# Fitting a minibinder to a Deinococcus receiver domain

A tyrosine sits on one helix of our target, the receiver domain REC from Deinococcus. Tyrosine is a versatile residue to find on a protein surface, since it combines a broad aromatic ring with a polar hydroxyl.

The target sequence: MLPPPPTLSGTARRPLQVLLIDDNLADLLLAREAFAALGEQVGLTSYRSGGAALQALGQANAALPDVVLLDVNMPGLNGFEVLSTLKSDARLRPIPVVMLTTSGSREDVREAYARRANAYLLKSGDFGEFCADIRGFVQFWAGSELPH

The starting minibinder, 64 residues long: MIKYLQKVVIENGTITLTLRNEKGEEFVYRETLRDGVFNLGELDLDQESIEIILDEYFDYKESQ

The predicted pose of the binder on its target:
């Protein structure tokens, strides 16, 4: 478990380490732009494949993210399957997983929480709204007790 | 420690959950509801409680 940083004791809090898993290049580039606007508040690592992400996280010396941002709609190993895999592994299960969804439909949100997602985030079609949502996401998770 | 839902109230755009853990300790969680974000999974809830809260949450959203 990651200890909380000291509050205002002189050293800046370390950047939140986010792992983004999203196979859609356009969405990934938009997300990278939104995260870049936050600068030093966040470190972003991304994979375009659930399989590649899971393989990287499975390595014994893998640097674990503070939070995973996981797209629902991916070809091959979809986001719900990746979520279930992360939550079934005792080492990875403590890492919060936030699902990206295009609709926020009752069924998608229920499925996410049934598989132990920590939250959901709507993929807004408006870039300004998406950037605001990413800011709120980073602010929330930077303030949370993290597993590393 | 797993928490179990005792009460759910949604008023004025705020959801309030009263929760209890296995030791009988009671917790109150509040969140102002917004489109596109809901942080339910941080609460270590049992699955039945999650389903009840989601039913109330979506019924509220549909009434707006």

Every structure and binding effect described here is computed, and none has been measured. A script chooses the replacements, and each mutant is built on the best design so far and compared with it.

## The binder's helices

Q: The starting design has no reliable placement on the target, so its contacts are unknown. In which direction does Gly41Arg + Leu54Ile, in the binder's first and second helices respectively, push predicted binding?

A: Nowhere; it stays about the same. The mutant cannot be placed either, and the starting design is kept.

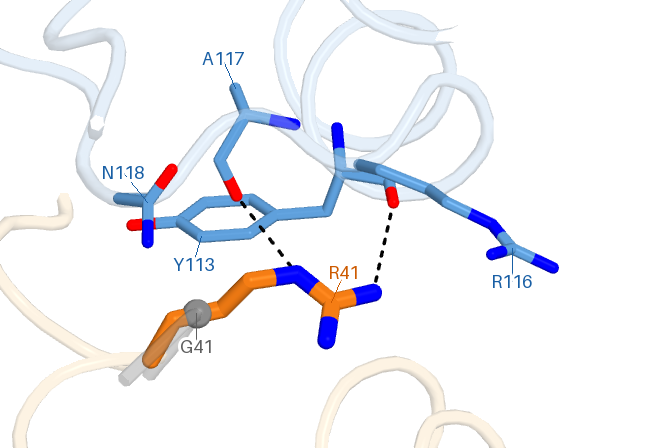
Gly41Arg near target Tyr113, Arg116 and Asn118, with the old residue in gray, the new in orange and the target's in blue. Dashes in these pictures mark polar contacts in a single prediction; a bond that most other predictions lack is treated as absent in the text.

Q: Asp55Asn + Tyr57Asn trades an acid and a ring on the second helix, neither with known contacts, for small amides. Is predicted binding up, down or flat?

A: Down. The binder's position remains uncertain, so no contact explains the drop.

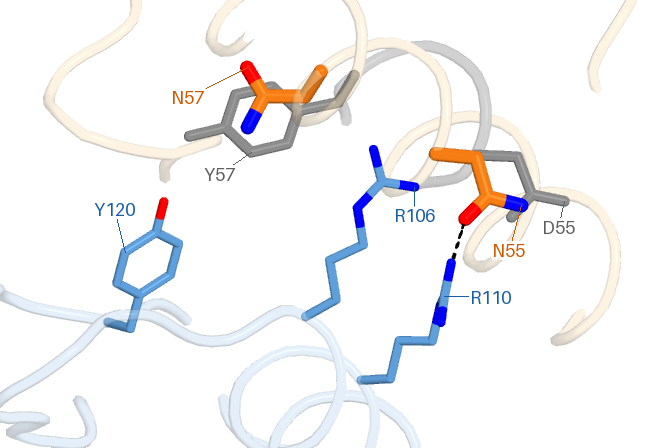
Asp55Asn + Tyr57Asn with target Arg106, Arg110 and Tyr120.

Q: Gly36Val + Phe58Gln adds bulk to the first helix and takes a ring from the second. Should I expect it to leave binding intact, or change it?

A: Expect a change for the worse. Without a dependable model of the complex, the cause is unclear.

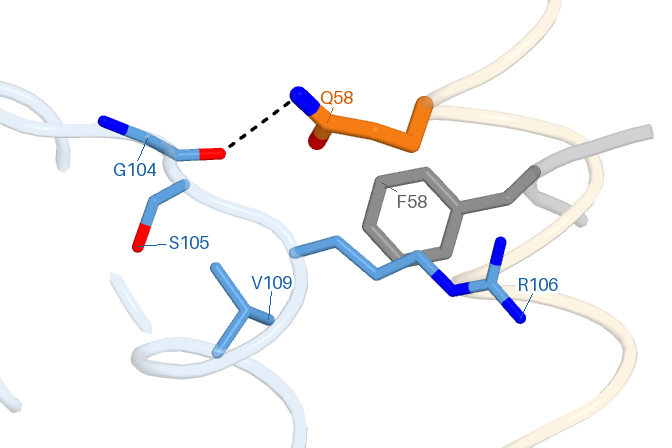
Phe58Gln with target Gly104, Ser105, Arg106 and Val109.

Q: Phe38Ala + Asp55Phe removes a ring from the first helix and adds one to the second. In which direction does it push modelled binding?

A: Downward. Once more, there are no trustworthy contacts to compare.

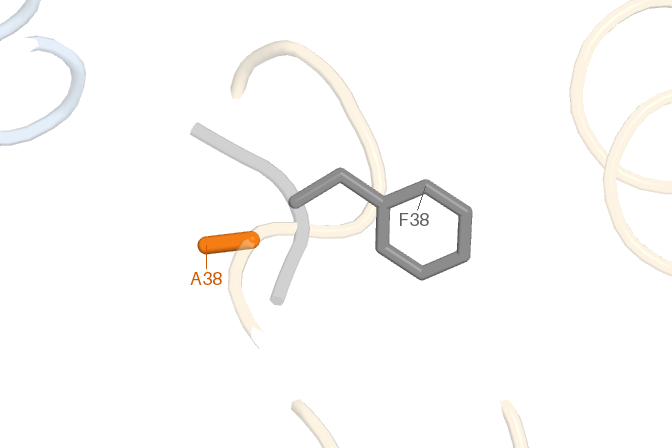
Phe38Ala, with the old binder overlaid on the new pose and no target residue near enough to draw.

Q: Gly41Pro + Phe58Glu restricts the backbone of the first helix and adds a charge to the second. Is computed binding up, down or flat?

A: Down, so the starting design stays. Proline may strain the helix, but that is a guess, as this mutant also lacks a settled position.

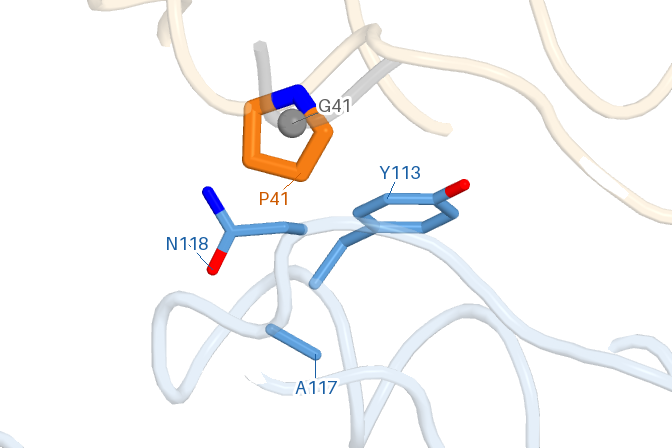
Gly41Pro with target Tyr113, Ala117 and Asn118.

## Around the target's strand

Q: Asn39Tyr + Leu54Ile puts a ring on the first helix and reshapes a nonpolar side chain on the second, at positions with no known partners. Should I expect binding to hold or change?

A: Expect a large change for the better. The binder now takes a definite position: its Tyr39 rests against target Ala119, Phe140 and Trp141, and its Ile54 against target Val109 and Tyr113. Covering these nonpolar patches probably anchors both helices. Leu54Ile brings no gain alongside Gly41Arg, but arginine could be masking a benefit there, so Tyr39 cannot take sole credit. Both replacements are carried forward.

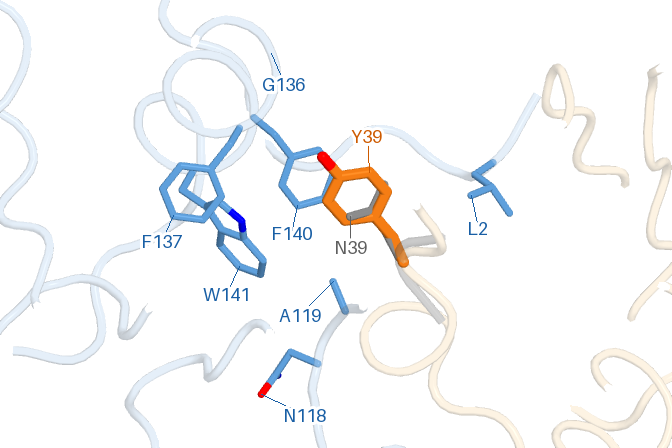
Asn39Tyr with target Ala119, Phe137, Phe140 and Trp141.

Q: Binder Asp35, in a loop, grazes target Leu122. Binder Glu42, on the first helix, hydrogen-bonds to target Asn118 and lies against Phe140 and Trp141. In which direction does Asp35Tyr + Glu42Ser push predicted binding?

A: Downward. Tyr35 only brushes target Asp133, Ser42 loses the hydrogen bond and most of the packing, and binder Tyr29 leaves target Leu2. Serine may be too short to do glutamate's job.

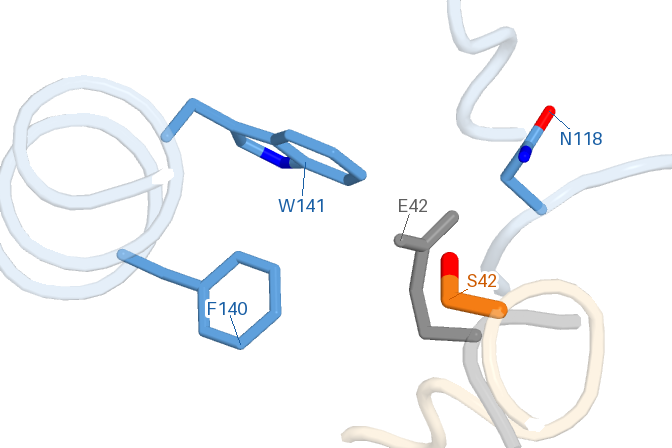
Glu42Ser with target Asn118, Phe140 and Trp141.

Q: Binder Val37 and Phe38 both hydrogen-bond backbone to backbone with target Tyr120. Val37 also touches target Leu121, while the backbone of Phe38 bonds to target Tyr113. Up, down or flat: modelled binding after Val37Ile + Phe38Ala?

A: Up, by a lot, and this becomes the best design so far. Ile37 exchanges valine's contacts for packing against target Val109 and a backbone bond to Tyr113, while Ala38 keeps its backbone bonds. Binder Tyr39 trades target Trp141 for Leu121, and binder Glu42 adds packing against target Asn118. Position 38 seems to work through its backbone, so shedding the ring may let the segment settle closer. Context matters, though, since Phe38Ala also appears in an earlier losing mutant.

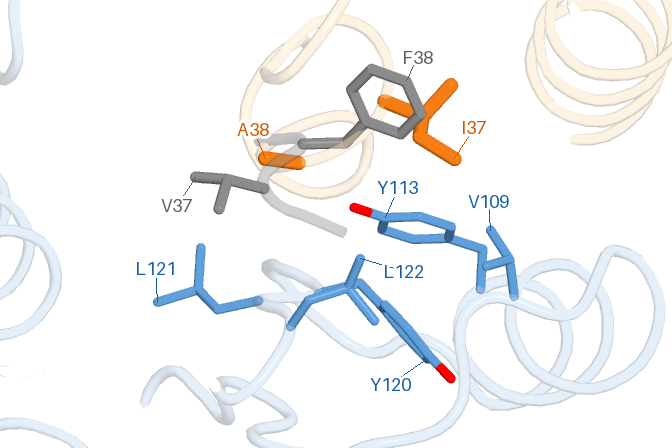
Val37Ile + Phe38Ala with target Val109, Tyr113, Tyr120 and Leu121.

Q: Binder Tyr39 now contacts target Ala119, Leu121 and Phe140, and binder Phe58 covers target Gly104, Ser105, Arg106 and Val109. Should I expect Tyr39Val + Phe58Glu to leave binding intact?

A: No, the prediction is far worse, and the binder can no longer be placed reliably. Losing both rings probably strips packing from both helices at once.

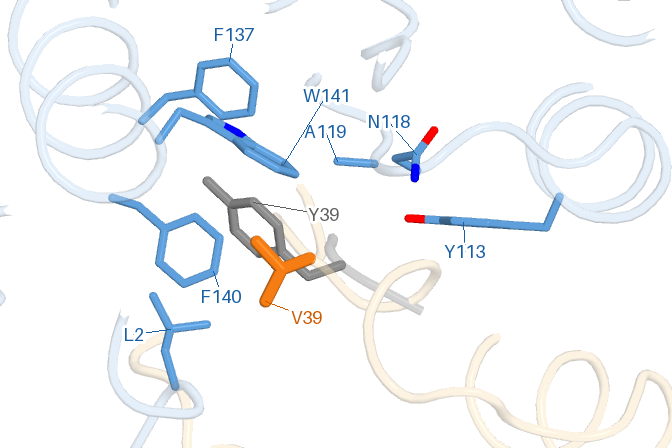
Tyr39Val with target Ala119, Phe137, Phe140 and Trp141.

## Along the target's helices

Q: Arg34, in the binder's loop, forms a salt bridge with target Asp133. Gln47, on its second helix, skims target Tyr113 and Ala114. In which direction does Arg34Tyr + Gln47Leu push computed binding?

A: Downward. Tyr34 finds no lasting partner, and Leu47 is as peripheral as the glutamine. The lost charge pair is the likely cost.

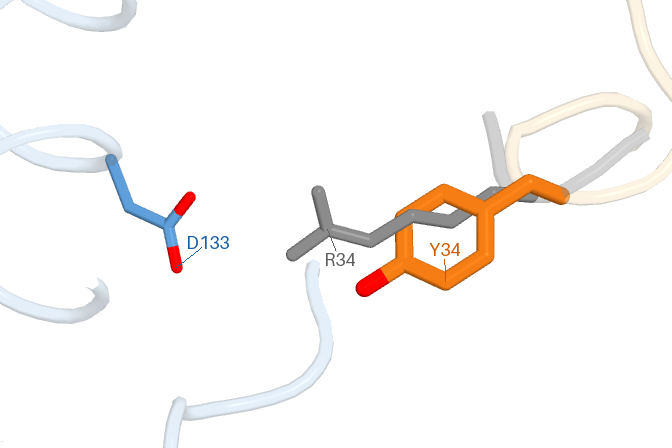
Arg34Tyr with target Asp133.

Q: The backbone of binder Ala38 bonds to target Tyr113 and Tyr120, and binder Ile50 leans on that same Tyr113 from the second helix. Up, down or flat: predicted binding after Ala38Ile + Ile50Leu?

A: Far down. Leu50 and Ile38 still reach target Tyr113, but the bond to Tyr120 disappears. Binder Ile37 loses target Val109, binder Tyr39 loses target Leu121, and binder Leu40 loses its backbone bond to target Tyr113. Binder Asp55 gains a backbone bond to target Arg106, while binder Asp35 approaches the like charge of target Glu129. A side chain that branches next to the backbone at position 38 may push the whole segment out of line.

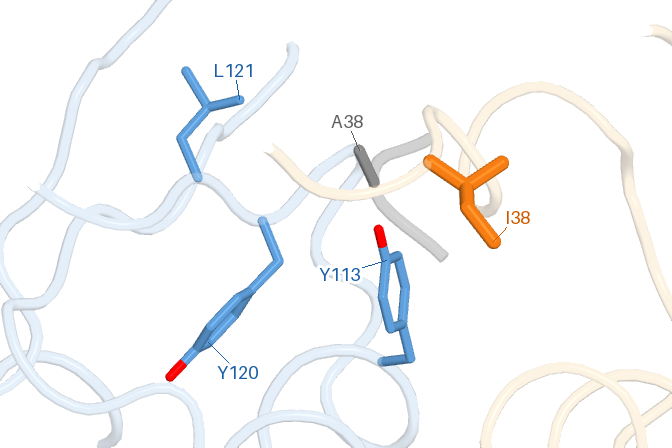
Ala38Ile with target Tyr113, Tyr120 and Leu121.

Q: Binder Glu42 engages target Asn118, Phe140 and Trp141, and its neighbour Leu43 touches target Leu2. Should I expect Glu42Asn + Leu43Tyr to leave binding intact, or change it?

A: Expect a change for the worse. Asn42 keeps glutamate's partners, but Tyr43 makes no stable contact. Binder Ile37 and Tyr39 again lose target Val109 and Leu121, which suggests a small shift of the first helix.

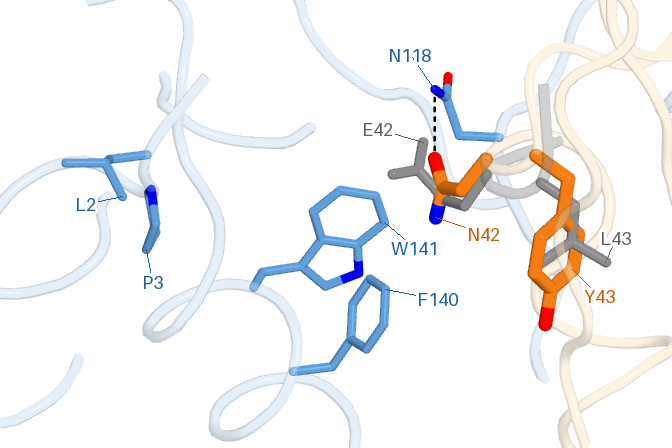
Glu42Asn + Leu43Tyr with target Leu2, Asn118, Phe140 and Trp141.

Q: Glu31, on the binder's third strand, hardly reaches target Met1, while binder Phe58 spans target Gly104, Ser105, Arg106 and Val109. In which direction does Glu31Ala + Phe58Met push modelled binding?

A: Steeply downward. Ala31 stays marginal, and Met58 retains only target Arg106 and Val109. Binder Tyr39 and Glu42 also stop packing against target Leu121 and Asn118, respectively. A flexible chain probably covers this surface less well than a flat ring, although Glu31Ala may contribute.

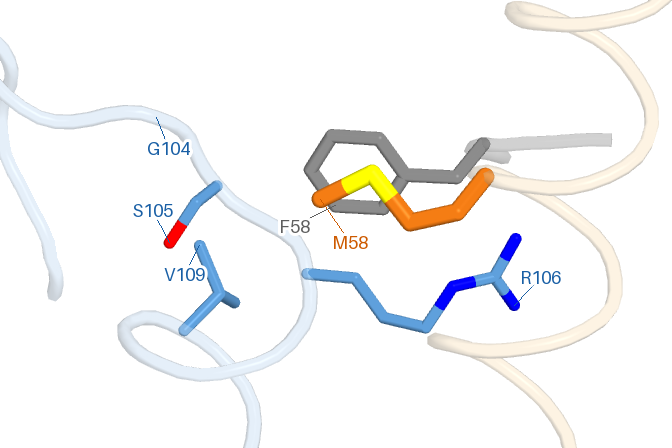
Phe58Met with target Gly104, Ser105, Arg106 and Val109.

Q: Binder Leu40 holds target Tyr113 through packing and a backbone hydrogen bond, and binder Gly41 pairs its backbone with that of target Asn118. Up, down or flat: computed binding after Leu40Tyr + Gly41Asn?

A: Down sharply, and the complex loses its defined arrangement. Where backbones approach this closely, there may be no room for larger side chains.

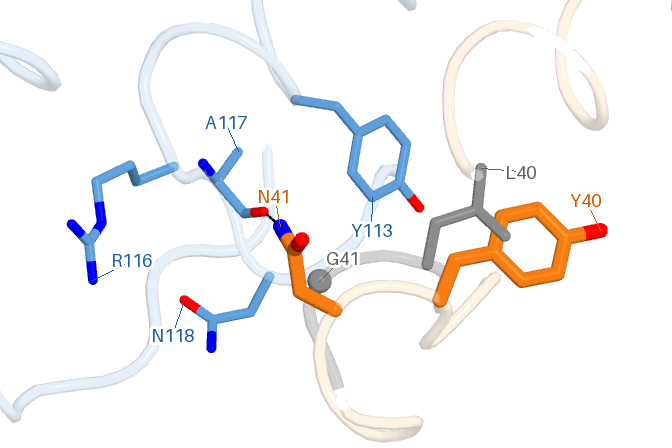
Leu40Tyr + Gly41Asn with target Tyr113, Arg116, Ala117 and Asn118.

## The charged edges

Q: Binder Asp35 currently has no steady partner, and Glu51, on the second helix, forms a salt bridge with target Arg110. Should I expect Asp35Phe + Glu51Lys to leave binding intact, or change it?

A: Expect a change for the better; both replacements are kept. Phe35 settles against target Leu121 and Asp133, while Lys51 gives up the bridge and only grazes target Arg110. Binder Arg34 adds packing and a salt bridge with target Glu129, and binder Gln47 hydrogen-bonds to the backbone of target Tyr113. Swapping an acid for a ring beside the target's acids plausibly outweighs the lost bridge. Tyrosine at position 35 belongs to an earlier losing mutant, but Glu42Ser clouds that comparison.

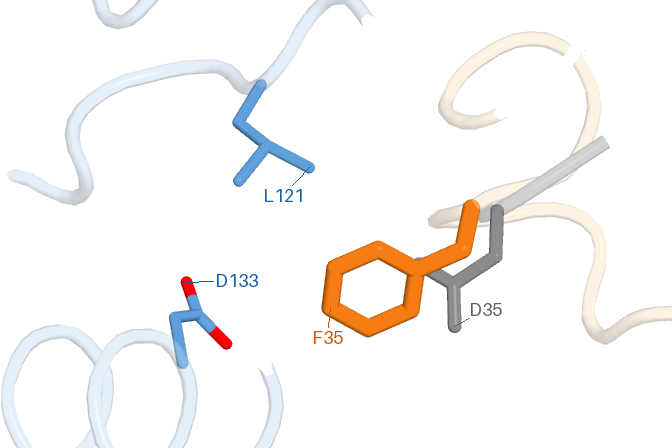
Asp35Phe with target Leu121 and Asp133.

Q: Binder Glu42 still meets target Asn118, Phe140 and Trp141, and Glu62, late in the second helix, forms a salt bridge with target Arg106. In which direction does Glu42Met + Glu62Lys push predicted binding?

A: Downward. Met42 packs against the same partners and bonds backbone to backbone with target Asn118, but Lys62 holds nothing. Reversing a charge beside the target's arginine seems the likelier cause.

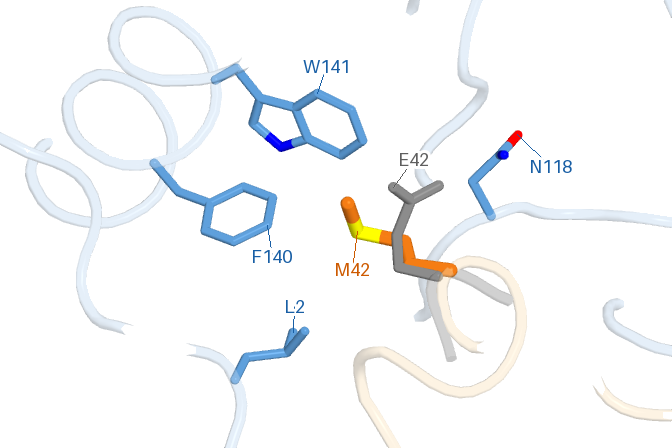
Glu42Met with target Leu2, Asn118, Phe140 and Trp141.

Q: Tyr29, on the binder's third strand, touches target Leu2, and binder Asp55 forms salt bridges with target Arg106 and Arg110. Up, down or flat: modelled binding after Tyr29Phe + Asp55Trp?

A: Far down. Trp55 lies against target Arg106 but cannot replace the bridges, Phe29 loses its contact, and binder Arg34 stops packing against target Glu129. The missing acid probably matters, though the two replacements cannot be separated.

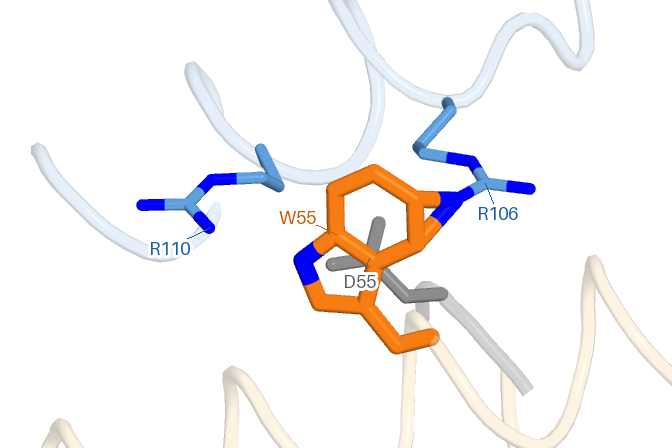
Asp55Trp with target Arg106 and Arg110.

Q: Binder Arg34 pairs with target Glu129 and Asp133, and binder Glu42 sits against target Asn118, Phe140 and Trp141. Should I expect Arg34His + Glu42Ala to leave binding intact, or change it?

A: Expect a large change for the worse. His34 makes only faint contact with target Asp133. Ala42 touches target Phe140 and bonds to the Asn118 backbone, but misses Trp141. Binder Tyr39 picks up that tryptophan, while binder Ile37 loses target Val109. Both new side chains probably lack the reach, and histidine is also mostly uncharged.

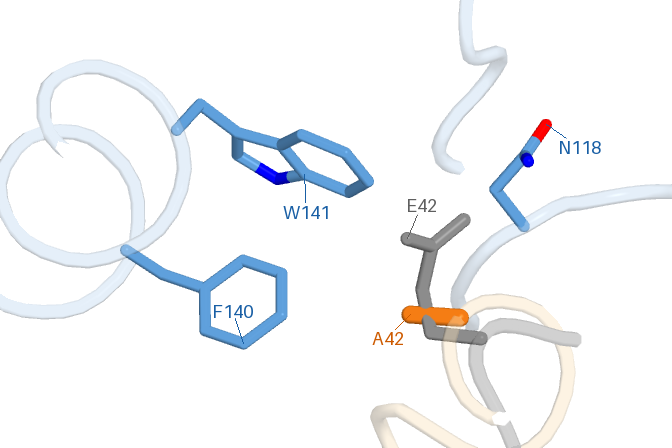
Glu42Ala with target Asn118, Phe140 and Trp141.

## The whole interface

The best design overall carries Asp35Phe + Val37Ile + Phe38Ala + Asn39Tyr + Glu51Lys + Leu54Ile. It is predicted to bind far better than the start, with a confidently modelled interface.

Its sequence: MIKYLQKVVIENGTITLTLRNEKGEEFVYRETLRFGIAYLGELDLDQESIKIIIDEYFDYKESQ

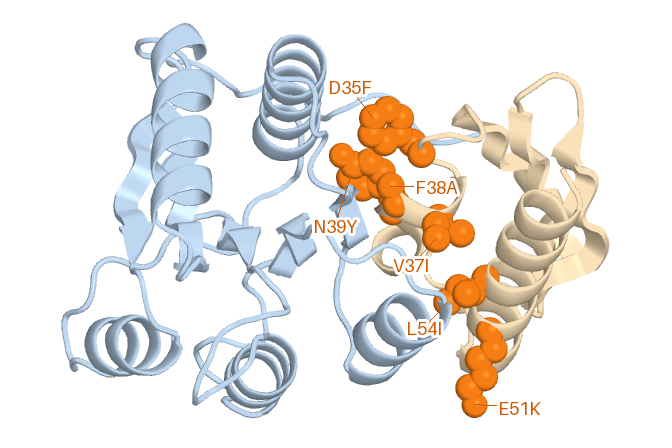
The final complex, with the target in pale blue, the binder in pale orange and the side chains that differ from the start as orange spheres.

Because the replacements come in pairs, preferences at single positions are inferences. At the centre, the predictions favor surrounding target Tyr113 with aliphatic side chains, here binder Leu40, Ile50 and Ile54, and with backbone hydrogen bonds from binder positions 37, 38 and 40. Small residues, Ala38 and Gly41, suit the places where the binder's backbone meets target Tyr120 and Asn118, and binder Ile37 adds packing against target Val109.

Around that centre, they favor aromatic rings: binder Phe35 on target Leu121, binder Tyr39 on target Ala119, Leu121 and Phe140, and binder Phe58 across target Gly104 to Arg106 and Val109. Glutamate at binder position 42 both bonds to target Asn118 and reaches Phe140 and Trp141.

At the edges, they favor complementary charges, with binder Arg34 facing target Glu129 and Asp133, and binder Asp55, Asp59 and Glu62 facing target Arg106. Binder Asp55 also serves target Arg110, whose bridge to position 51 appears dispensable. The predictions argue against crowding binder positions 38, 40 and 41, removing the rings at 39 and 58, shortening the side chain at 42, and giving up the charges at 34, 55 and 62.